# A minibinder interface with exodeoxyribonuclease 7 small subunit

The target was the exodeoxyribonuclease 7 small subunit from Eubacteriales.

Target sequence: MSKEKSFEECMQDLDQIVKNIESGKMSLEDTLKEFSEGMRLSKYLLQMLDEIDKKVEMIMENDQNEVKIVDFEA

Starting binder sequence: MSERIQRLIARVLRPALERAREGAERGDRRAVREALEELDALQSGDEEDFREVIRRLPLSEEEREELERFWRIAFRVPPEEVEEALRR

The predicted pose of the binder on its target:
């Protein structure tokens, strides 16, 4: 089992954070903790998308053989 | 009091979250990225980014001021001090 959360699991966590805030059943202090956790999670999700996009670019480079390697040298 | 600000926070967050979820269900990575970038802008600590996002929402002047006050406190005050800061 991997220790890394999947993209879907992180999306579910983010959805739960918003639901918790929307319920109004938590203290303001807990609301701020949930809000802060959402910030970390959205950043983490964006990093996952960046890593996926980089893998897709490398696969397409290998498949097309037309992508220049200028970005790696710059 | 805290219930009102919590509802305002949810009204700001939910539209972008729903777009991200819909994009993920379609496998549309571009739509998901755009929605997550909006969420990140709301939570970046940059007041101008926050104002840009809430400008599009149909909020009263009082609701905007309340969100902006919350925003400043959320990024500058420890959680245990927030309730006191808001009561002033």
């Amino acid at each position: 089992m991997s220790k890394e959360k999947s993209f879907e699991e992180c999306m579910q966590d983010l959805d739960q954070i918003v639901k918790n805030i929307e319920s109004g059943k938590m203290s303001l202090e807990d609301t701020l903790k949930e809000f802060s956790e959402g910030m970390r999670l959205s950043k983490y999700l964006l990093q996952m998308l960046d890593e996926i996009d980089k893998k897709v670019e490398m696969i397409m480079e290998n498949d097309q053989n037309e992508v220049k390697i200028v970005d790696f040298e710059a | 009091m805290s219930e009102r600000i919590q509802r305002l926070i949810a009204r700001v967050l939910r539209p972008a979250l729903e777009r991200a979820r819909e994009g993920a269900e379609r496998g549309d990575r571009r739509a998901v990225r755009e929605a997550l970038e909006e969420l990140d802008a709301l939570q970046s600590g940059d007041e101008e980014d926050f104002r840009e996002v809430i400008r599009r929402l149909p909020l009263s002047e009082e609701e905007r001021e309340e969100l902006e006050r919350f925003w400043r406190i959320a990024f500058r005050v420890p959680p245990e001090e927030v309730e006191e800061a808001l009561r002033r």

All structures and binding outcomes here were predicted by a model, and none was measured in an experiment.

## Helix 2 and the other contact helices

The first variant swapped binder glutamate 37 to proline and glutamate 83 to aspartate. Glu37, in helix 2, had rested against target Leu46, and Glu83, in helix 5, against target Leu28. It ranked lower than the parent sequence, meaning the best design so far, here the starting binder. The model could not place it confidently on the target. Proline lacks the backbone NH that a helix needs for hydrogen bonding, making it the likelier culprit, though neither swap was tested alone.

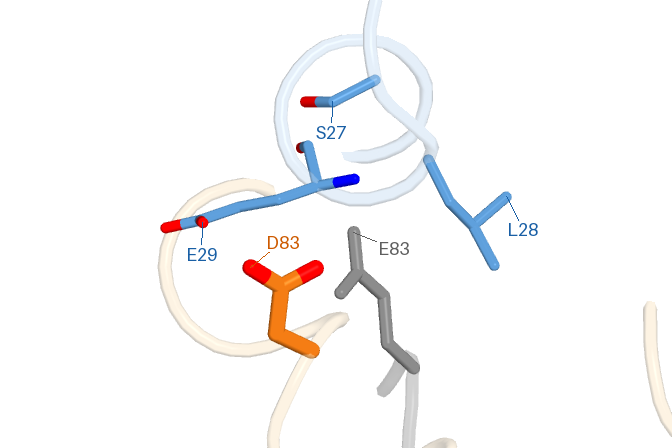
Glutamate 83 to aspartate, overlaid on the parent's pose, with the old side chain gray, the new one orange and target Ser27, Leu28 and Glu29 blue. In every panel, a dashed line is a polar contact in that particular model; some don't hold up in repeat predictions, and the text doesn't count them.

Next came leucine 13 to methionine, glutamine 43 to aspartate and glutamate 80 to glycine. Leu13, in helix 1, had touched target Val18 and Phe35. Gln43, in helix 2, had met target Phe35 and Met39, hydrogen bonding to the latter's backbone, while Glu80 sat near the like charge of target Glu29. The ranking hardly moved, and the parent sequence stayed. Met13 kept both partners, Asp43 touched only Met39, and Gly80 had no stable contact. Any relief of repulsion may have been offset by reduced packing around target Leu28.

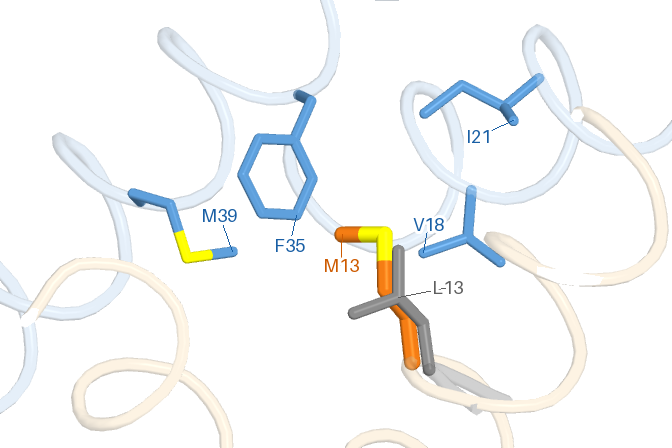
Leucine 13 to methionine, with target Val18, Ile21, Phe35 and Met39.

Helix 2 then took arginine 33 to glutamate and leucine 36 to phenylalanine. Arg33 had engaged target Leu49 and formed salt bridges with Asp50 and Asp53, while Leu36 lay against target Leu45 and Leu46. The predicted effect was negative. Phe36 additionally reached target Phe7, Met11 and Ser42, but Glu33 touched only Leu46. Putting an acid beside the target's aspartates probably cost more than the ring could return.

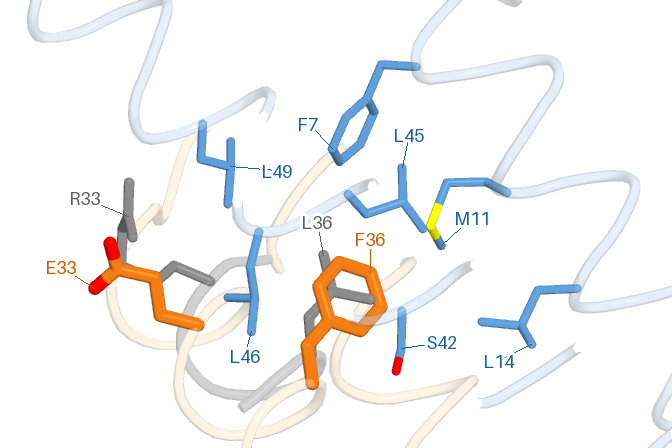
Leucine 36 to phenylalanine and arginine 33 to glutamate, with target Phe7, Met11, Leu45, Leu46 and Leu49.

Glutamine 43 to asparagine was paired with phenylalanine 75 to tyrosine, in helix 4. Both old residues had touched target Phe35. By the model, this variant was about as likely to bind, and it was not kept. Asn43 retained packing with target Met39 without the hydrogen bond, and Tyr75 only grazed Phe35. Neither original contact with that ring seemed essential.

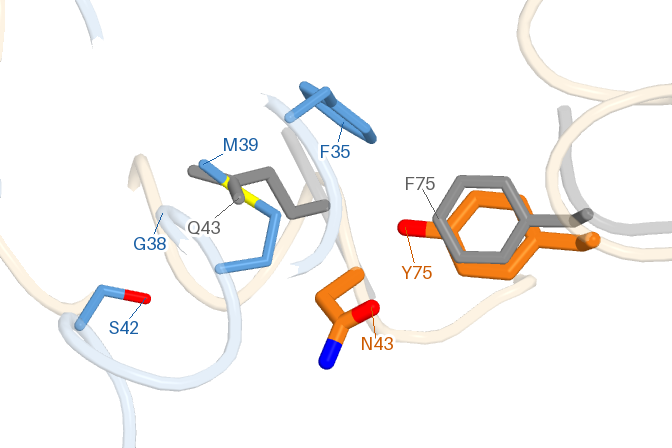
Glutamine 43 to asparagine and phenylalanine 75 to tyrosine, near target Phe35 and Met39.

Another variant combined leucine 17 to asparagine with tryptophan 71 to glutamate. Leu17, in helix 1, had covered target Leu14, Asp15 and Val18, and Trp71, in helix 4, had met target Phe35. The predicted effect was roughly neutral, leaving the parent sequence in place. Glu71 had no lasting partner, while Asn17 stayed against Val18 and hydrogen bonded to Asp15, perhaps compensating for lost packing.

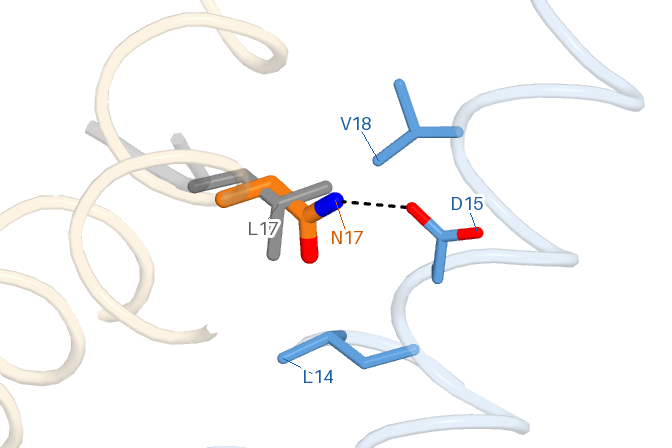
Leucine 17 to asparagine, with target Leu14, Asp15 and Val18.

## Around the far end of helix 2

Isoleucine 9 to tryptophan, aspartate 40 to serine and leucine 42 to phenylalanine came together. Ile9, in helix 1, had contacted target Ile21 and Phe35. In helix 2, Asp40 had met target Leu46, and Leu42 had brushed Phe35. The variant ranked lower. Phe42 packed against target Phe35 and Met39, but Trp9 lost Ile21, Ser40 made only glancing contacts, and binder Arg21 lost its salt bridge to target Asp15. Two larger rings beside Phe35 may have disturbed the fit.

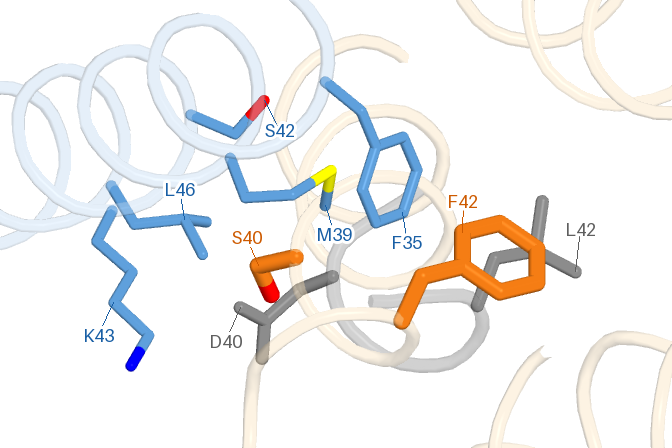
Aspartate 40 to serine and leucine 42 to phenylalanine, with target Phe35, Met39, Lys43 and Leu46.

The next swaps were leucine 39 to arginine, phenylalanine 70 to leucine and glutamate 80 to aspartate. Leu39, in helix 2, had lightly touched target Leu14; Phe70, in helix 4, had rested on target Leu32; and Glu80 lay near target Glu29. The model judged this variant far less likely to bind and found no reliable placement for it. Burying arginine's charge among nonpolar groups could have been responsible, as could removing the aromatic ring.

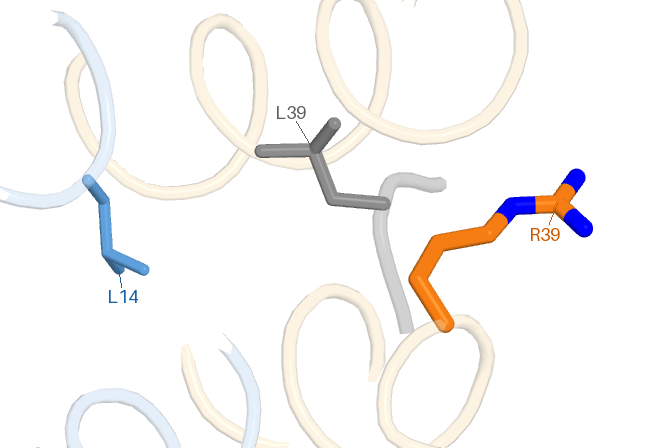
Leucine 39 to arginine, beside target Leu14.

Valine 32 to alanine was then combined with glutamine 43 to aspartate, both in helix 2. Val32 had touched target Phe7 and Leu49, and Gln43 target Phe35 and Met39. This variant ranked higher and became the parent sequence. Ala32 only skimmed Leu49, while binder Ala24 now reached Phe7. Asp43 kept Met39 and formed a salt bridge with target Lys43. That charge pair may have helped, but Asp43 had already appeared in a neutral variant, so the room freed at position 32 may also have mattered.

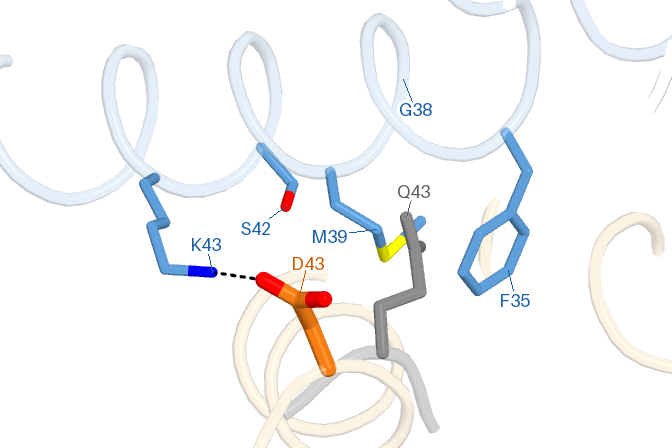
Glutamine 43 to aspartate, with target Phe35, Met39 and Lys43.

Onto that sequence went leucine 13 to methionine, aspartate 40 to leucine and glutamate 48 to alanine. Leu13 had touched target Val18 and Phe35. Asp40 had lain against target Leu46 and Lys43, forming a salt bridge with the lysine, while Glu48, in helix 3, had no regular partner. The predicted effect was positive, and all three swaps were carried forward. Leu40 spread across target Met39, Ser42, Lys43 and Leu46, Met13 kept the same neighbors, and Ala48 stayed unengaged. Broader nonpolar packing at position 40 plausibly outweighed the lost salt bridge, although that swap was not isolated.

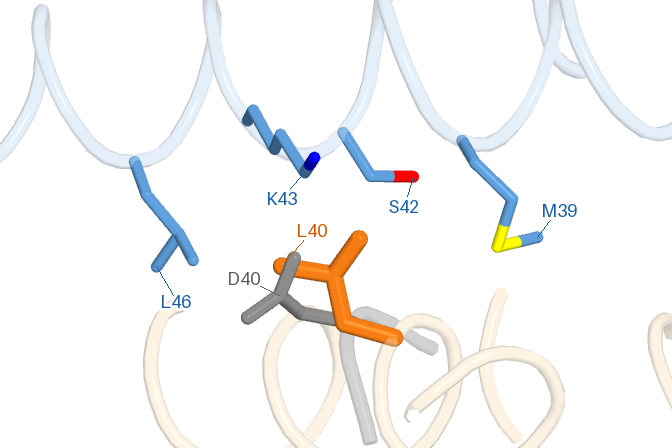
Aspartate 40 to leucine, with target Met39, Ser42, Lys43 and Leu46.

Methionine 13 to leucine and aspartate 43 to glutamine restored two starting residues. Met13 had contacted target Val18 and Phe35, and Asp43, by now without its salt bridge, target Phe35 and Met39. Binding became less likely, by the model. Leu13 held the same partners, and Gln43 regained its hydrogen bond to the Met39 backbone, so the contacts did not explain the drop. At least one of Met13 and Asp43 apparently contributed in this background.

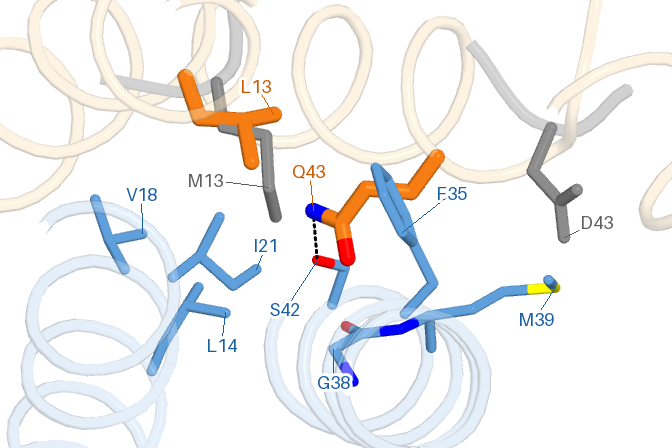
Aspartate 43 to glutamine and methionine 13 to leucine, with target Val18, Phe35, Gly38 and Met39.

## Helix 1 and the two ends of the interface

Isoleucine 5 to lysine, early in helix 1, accompanied valine 82 to serine, in helix 5. Ile5 had grazed target Leu28, and Val82 had packed against target Leu28 and Leu32. The pair ranked lower. Neither new residue held a consistent contact, suggesting that polar side chains were poor partners for these target leucines.

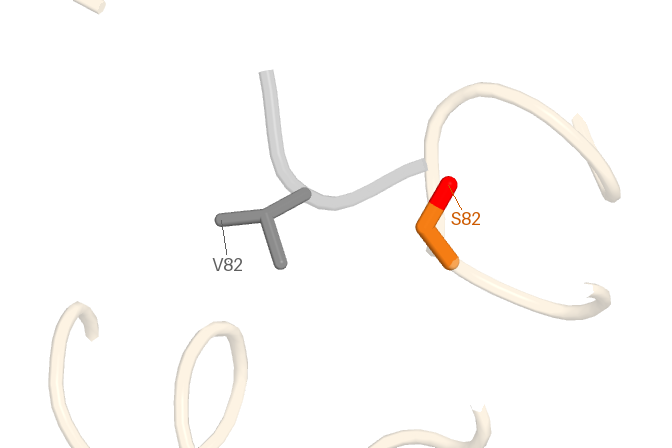
Valine 82 to serine, with the parent binder overlaid on the variant's pose.

Alanine 24 to leucine, in helix 1, was tried with alanine 74 to proline, in helix 4. Ala24 had touched target Phe7, and Ala74 had just reached target Leu32. The predicted effect was strongly negative. Leu24 contacted target Phe7 and Met11, but Pro74 had no stable partner and binder Val82 lost Leu32. Proline may have distorted helix 4 and shifted helix 5, though crowding by Leu24 could not be excluded.

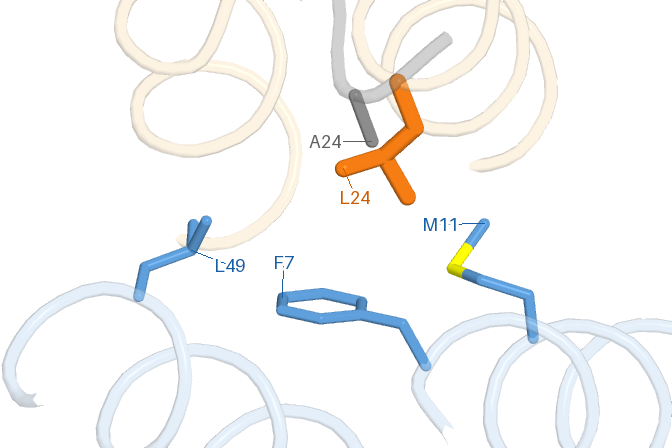
Alanine 24 to leucine, with target Phe7, Met11 and Leu49.

A further variant carried leucine 17 to aspartate, alanine 24 to asparagine and arginine 29 to lysine. Leu17 had covered target Leu14, Asp15 and Val18, and Ala24 target Phe7. Arg29, in helix 2, had lain along target Leu49 and Ile52 and paired with Asp53. The model rated the variant less likely to bind. Asn24 gained a hydrogen bond to target Glu8, but Asp17 faced the like charge of Asp15, and Lys29 kept only Leu49. Since asparagine had been tolerated at position 17, repulsion and the lost salt bridge were likelier causes than polarity there.

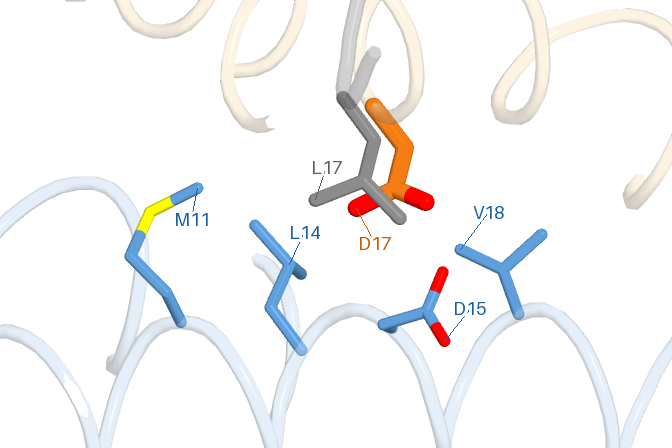
Leucine 17 to aspartate, with target Met11, Leu14, Asp15 and Val18.

Methionine 1 to serine came with arginine 21 to methionine. Met1, at the binder's tip, had no steady partner, and Arg21, in helix 1, by now only brushed target Met11. The variant ranked higher, and both swaps entered the parent sequence. Ser1 remained free of the target, Met21 packed against target Met11 and Asp15, and binder Ala20 also reached Met11. A flexible nonpolar chain probably suited this spot better than an arginine that no longer paired with a target charge.

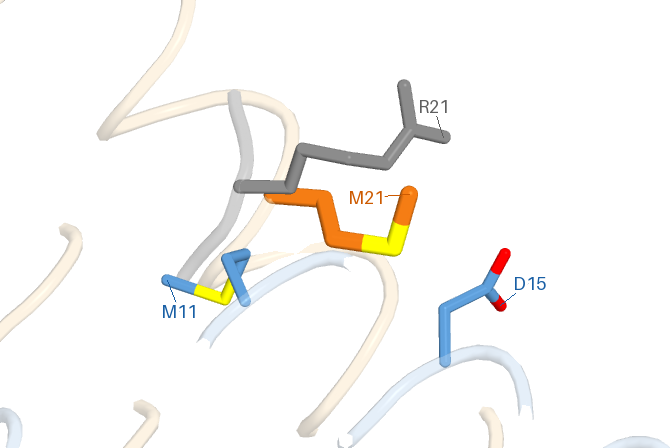
Arginine 21 to methionine, with target Met11 and Asp15.

Then came glutamate 3 to arginine and alanine 20 to leucine in helix 1, with valine 77 to tyrosine in a loop. Glu3 had skimmed target Gly24, Ala20 had touched target Met11, and Val77 had no persistent contact. By the model, the result was more likely to bind, and it became the parent sequence. Leu20 spanned target Phe7 and Met11, whereas Arg3 and Tyr77 did not settle on the target. Elsewhere, binder Gln6 gained a hydrogen bond to the backbone of target Ser27. Better filling of the nonpolar patch by Leu20 was the simplest reading, though the swaps were not separated.

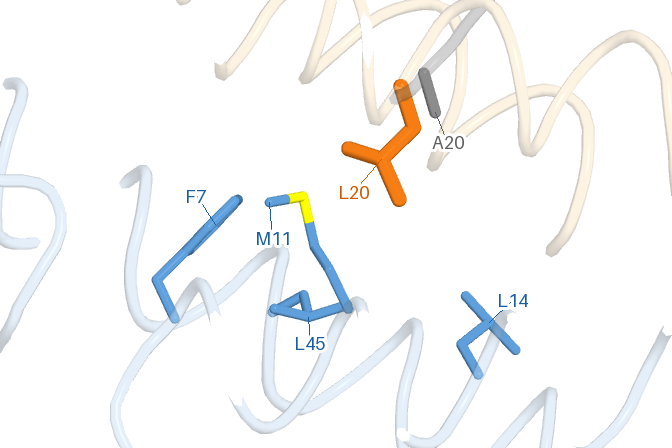
Alanine 20 to leucine, with target Phe7, Met11, Leu14 and Leu45.

## Around target Phe35 and Leu28

Leucine 42 to asparagine was paired with glutamate 83 to asparagine. Leu42 had rested on target Phe35, and Glu83 on target Leu28. This variant ranked far lower. Asn42 scarcely reached Phe35, Asn83 lost its partner, and binder Gln6 let go of target Ser27 and Leu28. Short polar amides probably could not replace the carbon surface that leucine and the stem of glutamate had offered.

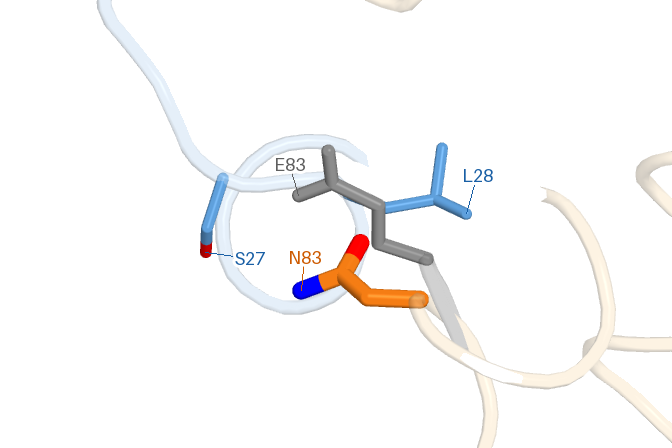
Glutamate 83 to asparagine, near target Ser27 and Leu28, with the parent binder overlaid on the variant's pose.

Helix 1 also received serine 2 to valine and isoleucine 9 to leucine. Ser2 had no stable contact, and Ile9 lightly touched target Ile21, Thr31 and Phe35. The predicted effect was negative. Val2 reached target Leu28 and Leu9 packed against Ile21 and Phe35, but binder Gln6 again lost its hydrogen bond to target Ser27 and its contact with Leu28. The added packing may have displaced a more useful arrangement.

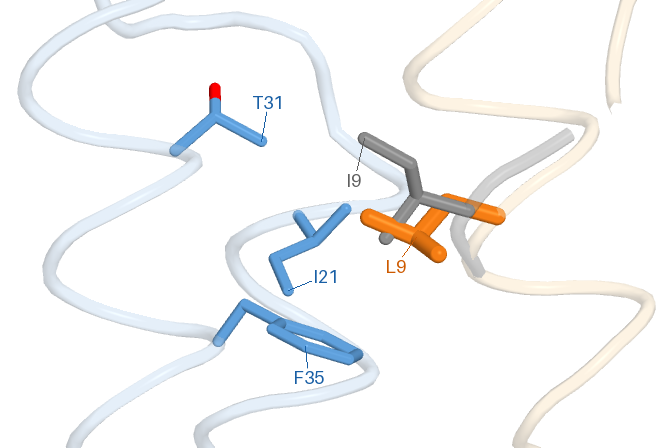
Isoleucine 9 to leucine, with target Ile21, Thr31 and Phe35.

## The whole interface

The best design carried Ser1, Arg3, Met13, Leu20, Met21, Ala32, Leu40, Asp43, Ala48 and Tyr77 in place of the starting residues. It ranked far higher than the starting binder, and its interface was predicted with confidence.

Final binder sequence: SSRRIQRLIARVMRPALERLMEGAERGDRRAAREALEELLALDSGDEADFREVIRRLPLSEEEREELERFWRIAFRYPPEEVEEALRR

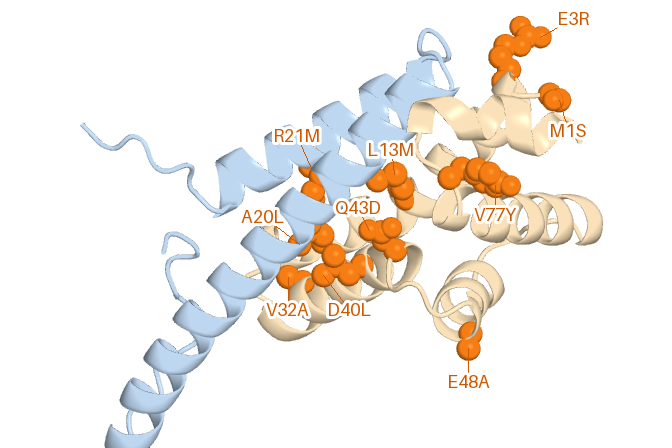
The final complex, with the target pale blue, the binder pale orange and side chains that differed from the start as orange spheres.

Because swaps always came in groups, the preferences of single positions remained inferences. The predictions favored a broad nonpolar face on binder helices 1 and 2. Met13 and Leu17 covered target Val18, Leu20 met target Phe7 and Met11, Leu36 and Leu40 followed the target helix from Met39 to Leu49, and Leu42 met target Phe35. Methionine at binder position 21, a small residue at 32 and aspartate at 43 belonged to the favored combinations. Binder Ile5, Phe70 and Val82 supplied nonpolar cover for target Leu28 and Leu32, helped by the long side chain of Glu83.

Around that face, the predictions favored matched polar groups: binder Arg14 against target Asp15 and Glu22, binder Arg29 and Arg33 against the target's acidic patch at Asp50 and Asp53, and binder Gln6 hydrogen bonding to the target backbone at Met26 and Ser27. They disfavored variants with proline inside a helix, acids at binder positions 17 or 33, polar replacements at 39, 42 or 82, or extra packing gained at the expense of existing salt bridges and hydrogen bonds.